A tyrosine on a helix, flanked in sequence by acidic residues, marked the binding site on the target, a MafI family immunity protein from Cyanophyceae. The binder was a 124-residue nanobody, numbered here sequentially, like the target. All structures and effects below were predicted by models, and none was tested experimentally.

Target sequence: MIDSKSVVDALNSALLSVCESLTESQIATIKEYIYVGEWGLALETLCSFLYEEDVNISHKSYKLIEQAGERLTIDNNTWKILESQIKV

Starting nanobody, the first baseline: QVQLQESGGGLVQAGESLRLSCAASGGISSVVAMGWFRQAPGKEREFVASIKVKKGKTYAMDFVKGRFTISRDNSKNTLYLQMNSLKPEDTAVYYCAAIIIVRYGGGRRLYFYWGQGTQVTVSS

Structure prediction before any mutation:
Amino acid sequence: MIDSKSVVDALNSALLSVCESLTESQIATIKEYIYVGEWGLALETLCSFLYEEDVNISHKSYKLIEQAGERLTIDNNTWKILESQIKV
Amino acid sequence: QVQLQESGGGLVQAGESLRLSCAASGGISSVVAMGWFRQAPGKEREFVASIKVKKGKTYAMDFVKGRFTISRDNSKNTLYLQMNSLKPEDTAVYYCAAIIIVRYGGGRRLYFYWGQGTQVTVSS
């Protein structure tokens, strides 16, 4: 059973940590997916936006994304490519 | 559909070089990035390096930085990985990947096409 609060907290924390690099429309889309319980689509969309925009992310943000993905049991290729965008 | 064919793997001594190639065909106009991943026996597949198609921006992981260089020949739709100063820990099957964006309403996701892999073995 997925712990919904834990996943939602991870998704919201990840989004907050990178939101300055996203448009208002992108943020609104991800927040709506989180709110309606489409957590897989929320994470997939967040990762796609970060990759498309070449957003540098912190190690903490990457770990939050990874934790959410593992709990959702989605394909880890969804976020693994973002390792290339972790700022040192 | 994107089709990927790797070549250039083999057996080499530590300190030597290899150049991997990946020929892409099919729906390649939709590809936003290409990259190399590798998988050693008993380990998870790991990201090695990537190149963005449009801007040509490259990334390489720290464990290969300075030794591996990724490049792409746009006219041949071929991705390369120049691997210098090879070490036994670089031994793995190397996979070429092509990345597209799949859109669903307001949402989107990365989708990966994979090659069959090419074996690289580095002996001490």
């Amino acid at each position: 059973m997925i712990d919904s609060k834990s996943v939602v907290d991870a998704l919201n924390s990840a989004l907050l940590s990178v939101c300055e690099s996203l448009t208002e429309s992108q943020i609104a889309t991800i927040k709506e997916y989180i709110y309606v319980g489409e957590w897989g689509l929320a994470l997939e969309t967040l990762c796609s936006f970060l990759y498309e925009e070449d957003v540098n992310i912190s190690h903490k943000s990457y770990k939050l994304i990874e934790q959410a993905g593992e709990r959702l049991t989605i394909d880890n290729n969804t976020w693994k490519i973002l390792e290339s965008q972790i700022k040192v | 559909q994107v089709q990927l064919q790797e070549s250039g793997g083999g057996l080499v001594q530590a300190g030597e070089s290899l150049r991997l190639s990946c020929a892409a065909s099919g729906g390649i106009s939709s590809v936003v990035a290409m990259g190399w991943f590798r998988q050693a026996p008993g380990k998870e597949r790991e990201f090695v390096a990537s190149i963005k198609v449009k801007k040509g921006k490259t990334y390489a992981m720290d464990f290969v930085k300075g030794r591996f260089t990724i490049s792409r020949d746009n006219s041949k739709n071929t991705l390369y990985l120049q691997m210098n100063s090879l070490k036994p820990e670089d031994t793995a099957v190397y996979y070429c990947a092509a990345i597209i964006i799949v859109r669903y309403g307001g949402g989107r996701r990365l989708y990966f096409y994979w090659g069959q892999g090419t074996q690289v073995t580095v002996s001490s």

## R108H

The binder's R108, in CDR3, hydrogen-bonded through its backbone to target T45, lay against T45, S48, F49 and E52, and formed a salt bridge with E52. In the R108H variant, the predicted interaction was weakened, and the baseline stood. Histidine kept the backbone bonds but packed only on F49. Losing E52 with nothing to replace it may have been the cost.

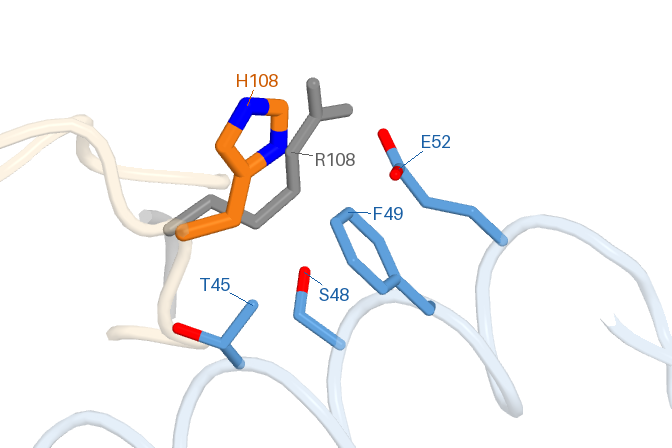
R108H beside target T45, S48, F49 and E52, with the old side chain gray, the new one orange and target residues blue. The close-ups each come from a single predicted structure, whose polar contacts are dashed; the text follows the consensus of the predictions, so the two can differ.

## Y104D

Y104, in CDR3, only grazed target Y33. The predicted consequence of Y104D was greatly weakened binding, and it was dropped. No reliable pose emerged. So light a contact did not explain this, though the ring may have supported the loop's shape.

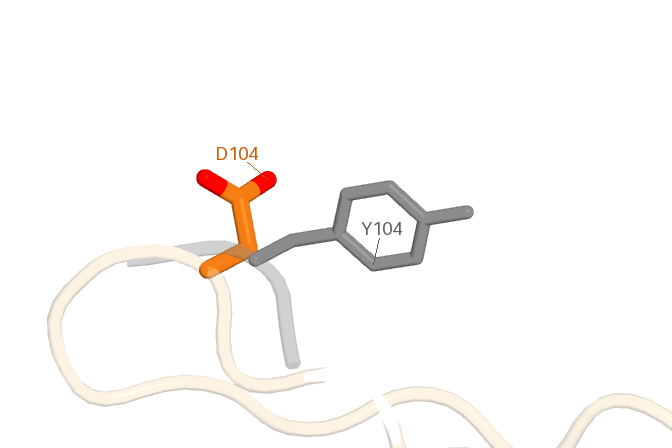
Y104D, with no target residue near enough to draw.

## G106S

G106, in CDR3, brushed target T29, Y33, T45 and F49. The modelled interaction was essentially unaffected by G106S, and glycine stayed. Serine brushed the same residues except T45, suggesting room for a small side chain but little to gain.

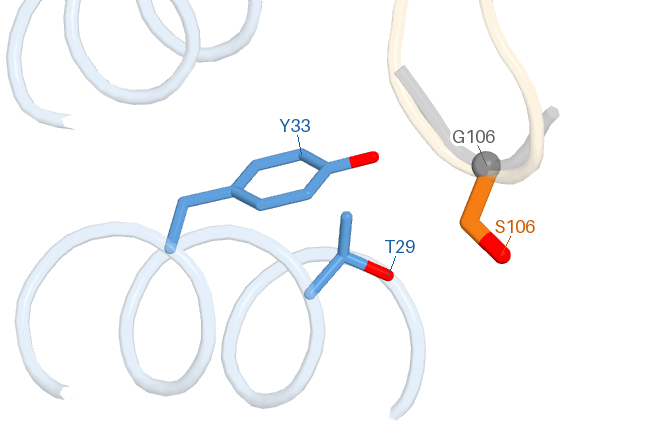
G106S near target T29 and Y33.

## K52E+G107N

K52, in CDR2, packed on target Y51, hydrogen-bonded to its backbone and formed a salt bridge with D54. The backbone of G107, in CDR3, bonded to target Y33. This mutant's predicted grip was far looser than before, and neither substitution was kept. No dependable pose was found. Glutamate probably repelled D54, but asparagine could also have strained CDR3.

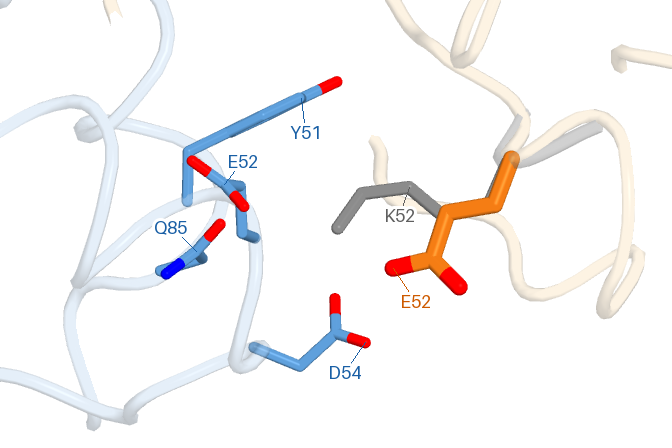
K52E laid onto the earlier design's pose, with target Y51, E52, D54 and Q85.

## K52R

This mutant changed only the lysine that engaged target Y51 and D54. Taken on its own, K52R appeared to favor binding in the model, and it became the baseline. Arginine kept lysine's contacts, packed on D54 and added a hydrogen bond to target Q85. Its broad guanidinium group likely reached more partners at once, outweighing a lost salt bridge between binder E44 and target K80.

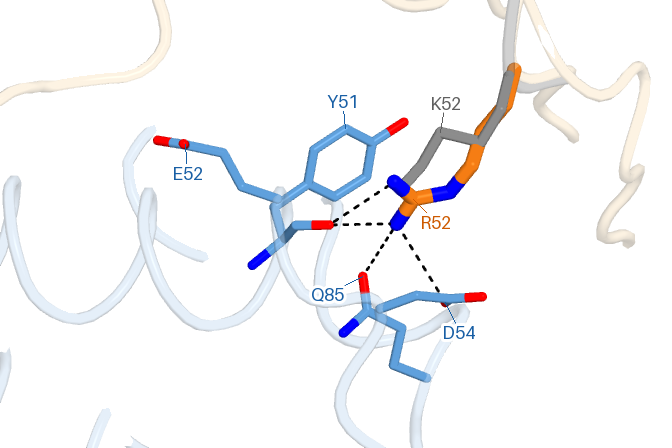
K52R among target Y51, E52, D54 and Q85.

## A33L+I99F

The binder's A33, in CDR1, rested on target Y51, and I99, in CDR3, on I81. With A33L+I99F in place, predicted binding was much weaker than for the baseline, which was retained. Both new side chains packed on I81, and F99 also met N77. Binder V32 moved onto Y51, while F47 lost target I81, M61 lost E83 and I101 lost E52. The combined bulk probably shifted the binder.

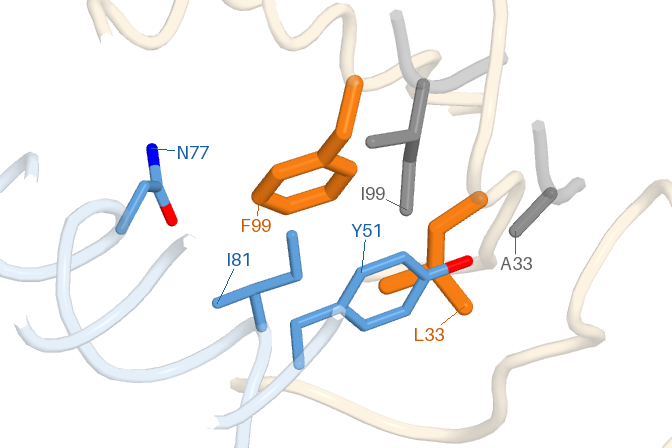
A33L+I99F with target Y51, N77 and I81.

## R52G+I99V

R52 engaged target Y51, D54 and Q85, while I99 touched I81. In the R52G+I99V variant, the predicted interaction was severely weakened, and the pair was discarded. The model could not place the binder reliably. Removing arginine's whole side chain seemed the likelier cause, although valine was not tested alone.

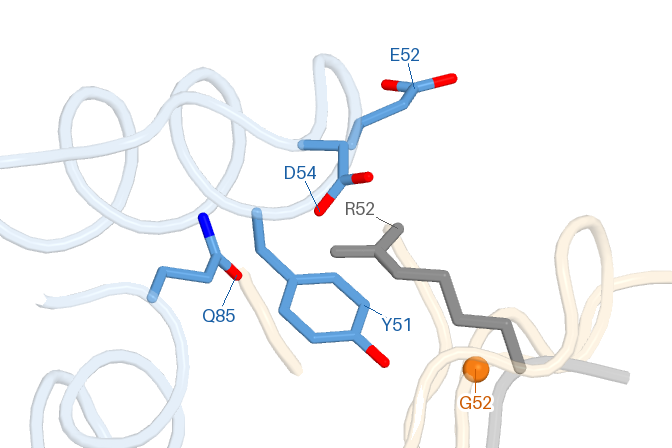
R52G with target Y51, E52, D54 and Q85.

## Y59T

Y59, in CDR2, lay against target S84. The computed consequence of Y59T was preserved binding, and the baseline kept tyrosine. Threonine still packed on S84, joined by binder M61, while I99 lost target I81. The ring seemed dispensable here.

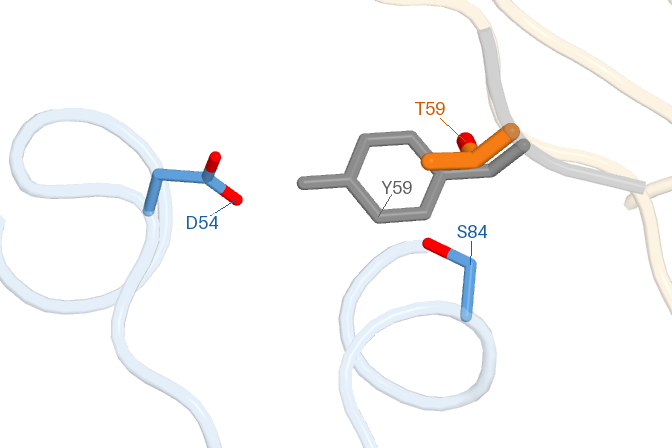
Y59T near target D54 and S84.

## A33H+L110S

The binder's A33 touched target Y51, and L110, in CDR3, covered S48 and Y51. The predicted interaction suffered badly with A33H+L110S, and neither was carried forward. No convincing pose remained. Histidine may have crowded Y51, serine may have left it without hydrophobic cover, or both.

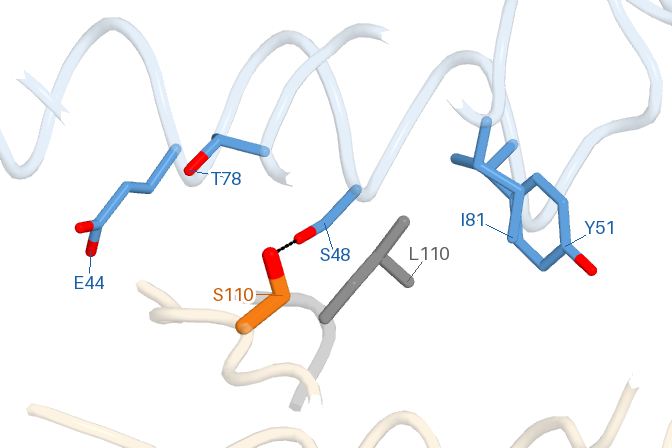
L110S with target E44, S48, Y51, T78 and I81.

## R108K

R108 held target T45 through its backbone, packed on S48, F49 and E52, and paired with E52's charge. The R108K variant's modelled grip was no tighter or looser than before, so arginine stayed. Lysine kept the T45 bonds, F49 packing and salt bridge, apparently enough to stand in. Binder Y104 and G106 gained hydrogen bonds to target E44 and Y33, respectively.

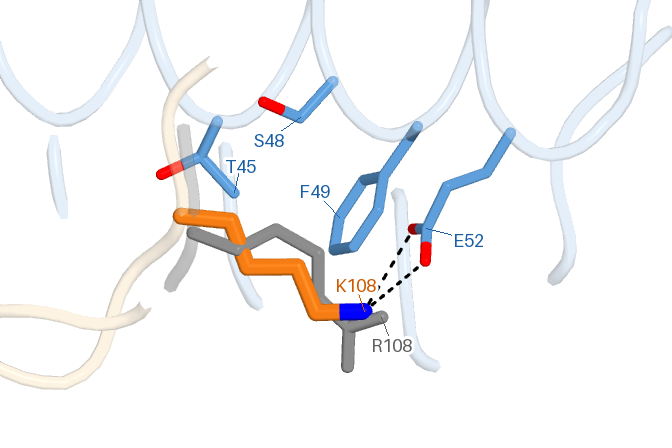
R108K beside target T45, S48, F49 and E52.

## Y104P

In this baseline, the backbone of Y104 hydrogen-bonded to target Y33. Taken on its own, Y104P was predicted to disfavor binding strongly, and it was set aside. Proline merely grazed target L41, the Y33 bond disappeared, and binder R108 stopped packing on S48. Proline's constrained backbone may have distorted the loop.

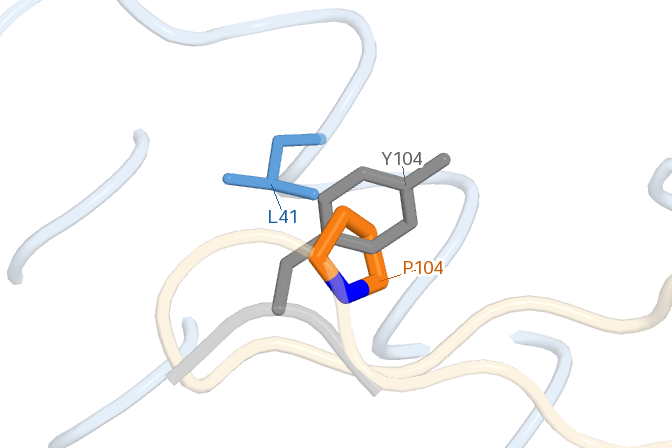
Y104P near target L41.

## S50N

S50, in CDR2, made faint contact with target I81 and S84. With S50N in place, predicted binding was about the same as for the baseline, and serine remained. Asparagine packed on I81 and hydrogen-bonded to target Y51. The cost of burying a polar amide may have offset the new bond.

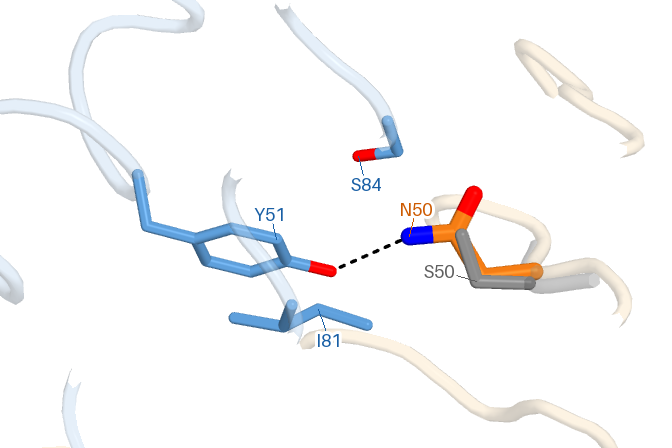
S50N among target Y51, I81 and S84.

## A33G+R103Y

The binder's A33 sat against target Y51, while R103, in CDR3, had no lasting target contact. In the A33G+R103Y variant, the predicted interaction was strengthened, making it the baseline. G33 scarcely reached Y51, and Y103 found no stable partner. However, binder I99 gained packing on Y51, G106 bonded to target Y33 and R108 to the backbone of S48, while M61 lost E83. The binder may have settled closer, but neither substitution could be credited alone.

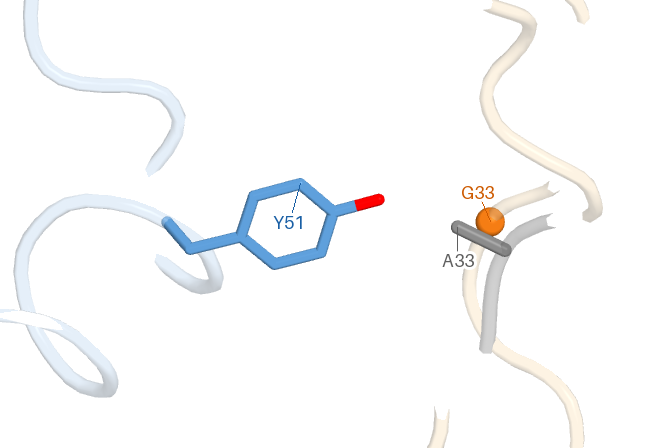
A33G beside target Y51.

## R52Y

R52 still linked target Y51, D54 and Q85. The predicted consequence of R52Y was sharply weakened binding, and arginine was retained. Tyrosine only packed on Y51. Binder Y59 picked up D54 and Q85, but apparently could not replace the lost salt bridge and hydrogen bonds.

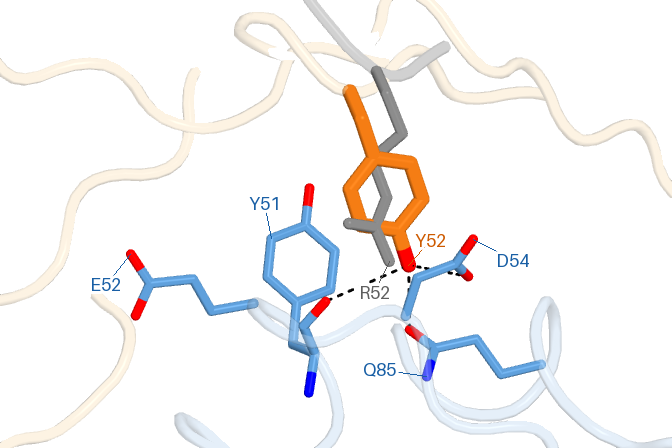
R52Y among target Y51, E52, D54 and Q85.

## R108S

R108 now bonded to target T45 and S48, packed on S48 and F49, and formed its salt bridge with E52. The modelled interaction benefited from R108S, which joined the baseline. Serine kept the T45 backbone bonds and a hydrogen bond to S48. Binder Y103 now packed on E52 and hydrogen-bonded to it, and M61 regained target E83, though G106 lost Y33. The shorter side chain probably made room for Y103, a replacement partner for E52 that the R108H mutant had lacked.

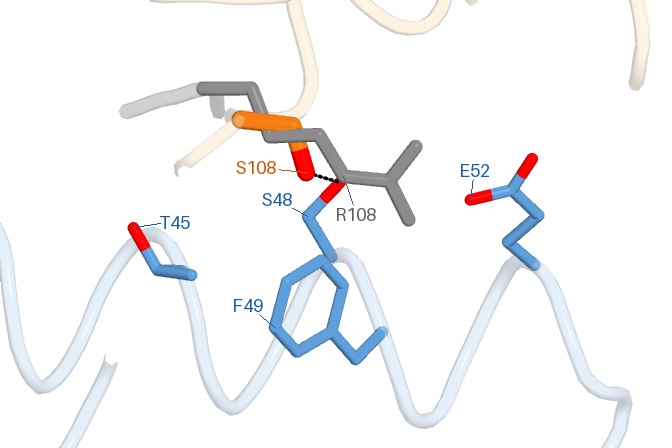
R108S beside target T45, S48, F49 and E52.

## G33N

The binder's G33 lay at the edge of contact with target Y51. The G33N variant's predicted grip was far looser than before, so glycine stayed. Asparagine packed on Y51 and hydrogen-bonded to it, but binder I99 lost Y51 and F112 lost I81. The added bulk likely disrupted hydrophobic packing worth more than the new bond.

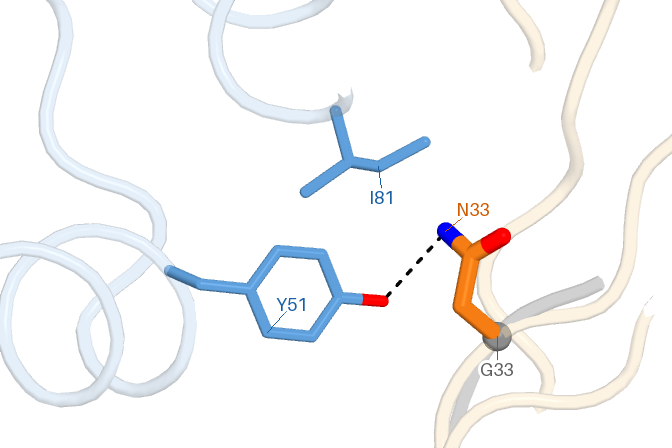
G33N with target Y51 and I81.

## Y104H

Y104 was again only lightly touching target Y33. Taken on its own, Y104H appeared binding-neutral in the model and was not adopted. Histidine grazed target Y33 and L41, and binder W114 lost N77. Set against aspartate and proline, this suggested that an aromatic ring suited the position.

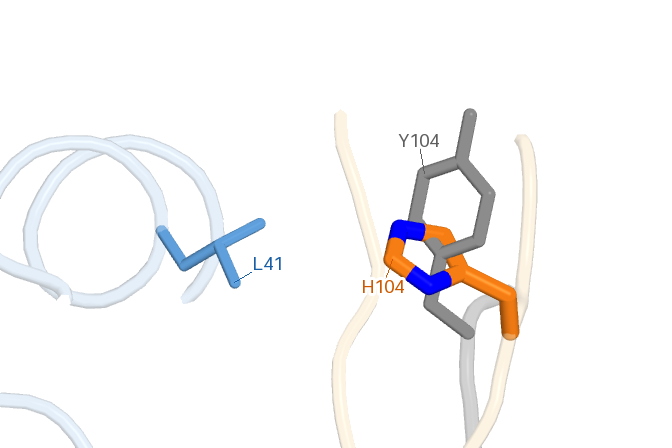
Y104H near target L41.

## What the predictions favored

The best design carried A33G+K52R+R103Y+R108S and was predicted to bind far better than the start, with a confidently modelled interface.

Final sequence: QVQLQESGGGLVQAGESLRLSCAASGGISSVVGMGWFRQAPGKEREFVASIRVKKGKTYAMDFVKGRFTISRDNSKNTLYLQMNSLKPEDTAVYYCAAIIIVYYGGGSRLYFYWGQGTQVTVSS

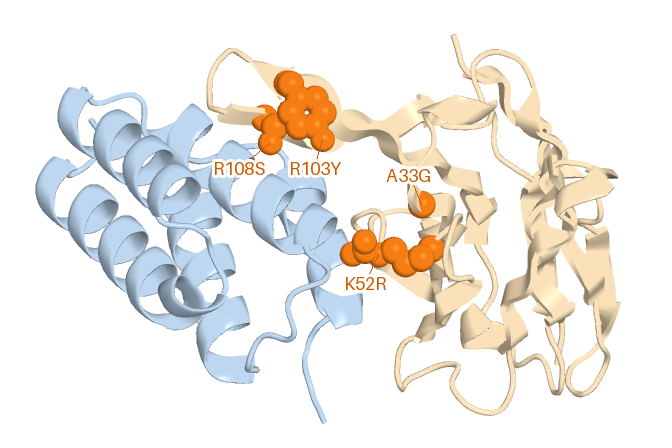
The final complex, with the target pale blue, the binder pale orange and side chains that differ from the start as orange spheres.

The predictions favored close hydrophobic cover of target Y51 and I81, supplied by binder V32, F47, I99, L110 and F112, with minimal bulk at binder position 33. Arginine best suited binder position 52, where it joined the Y51 backbone, D54 and Q85.

In CDR3, the backbones of residues 107 and 108 held target Y33 and T45. Serine was preferred at 108 with Y103 present to engage target E52, and position 104 accepted tyrosine or histidine. Binder positions 50, 59 and 106 tolerated the substitutions tried, without gain.

The models argued against losing the positive charge at binder position 52, anything larger than alanine at 33, aspartate or proline at 104, and histidine at 108 with no other residue taking over its contact with target E52.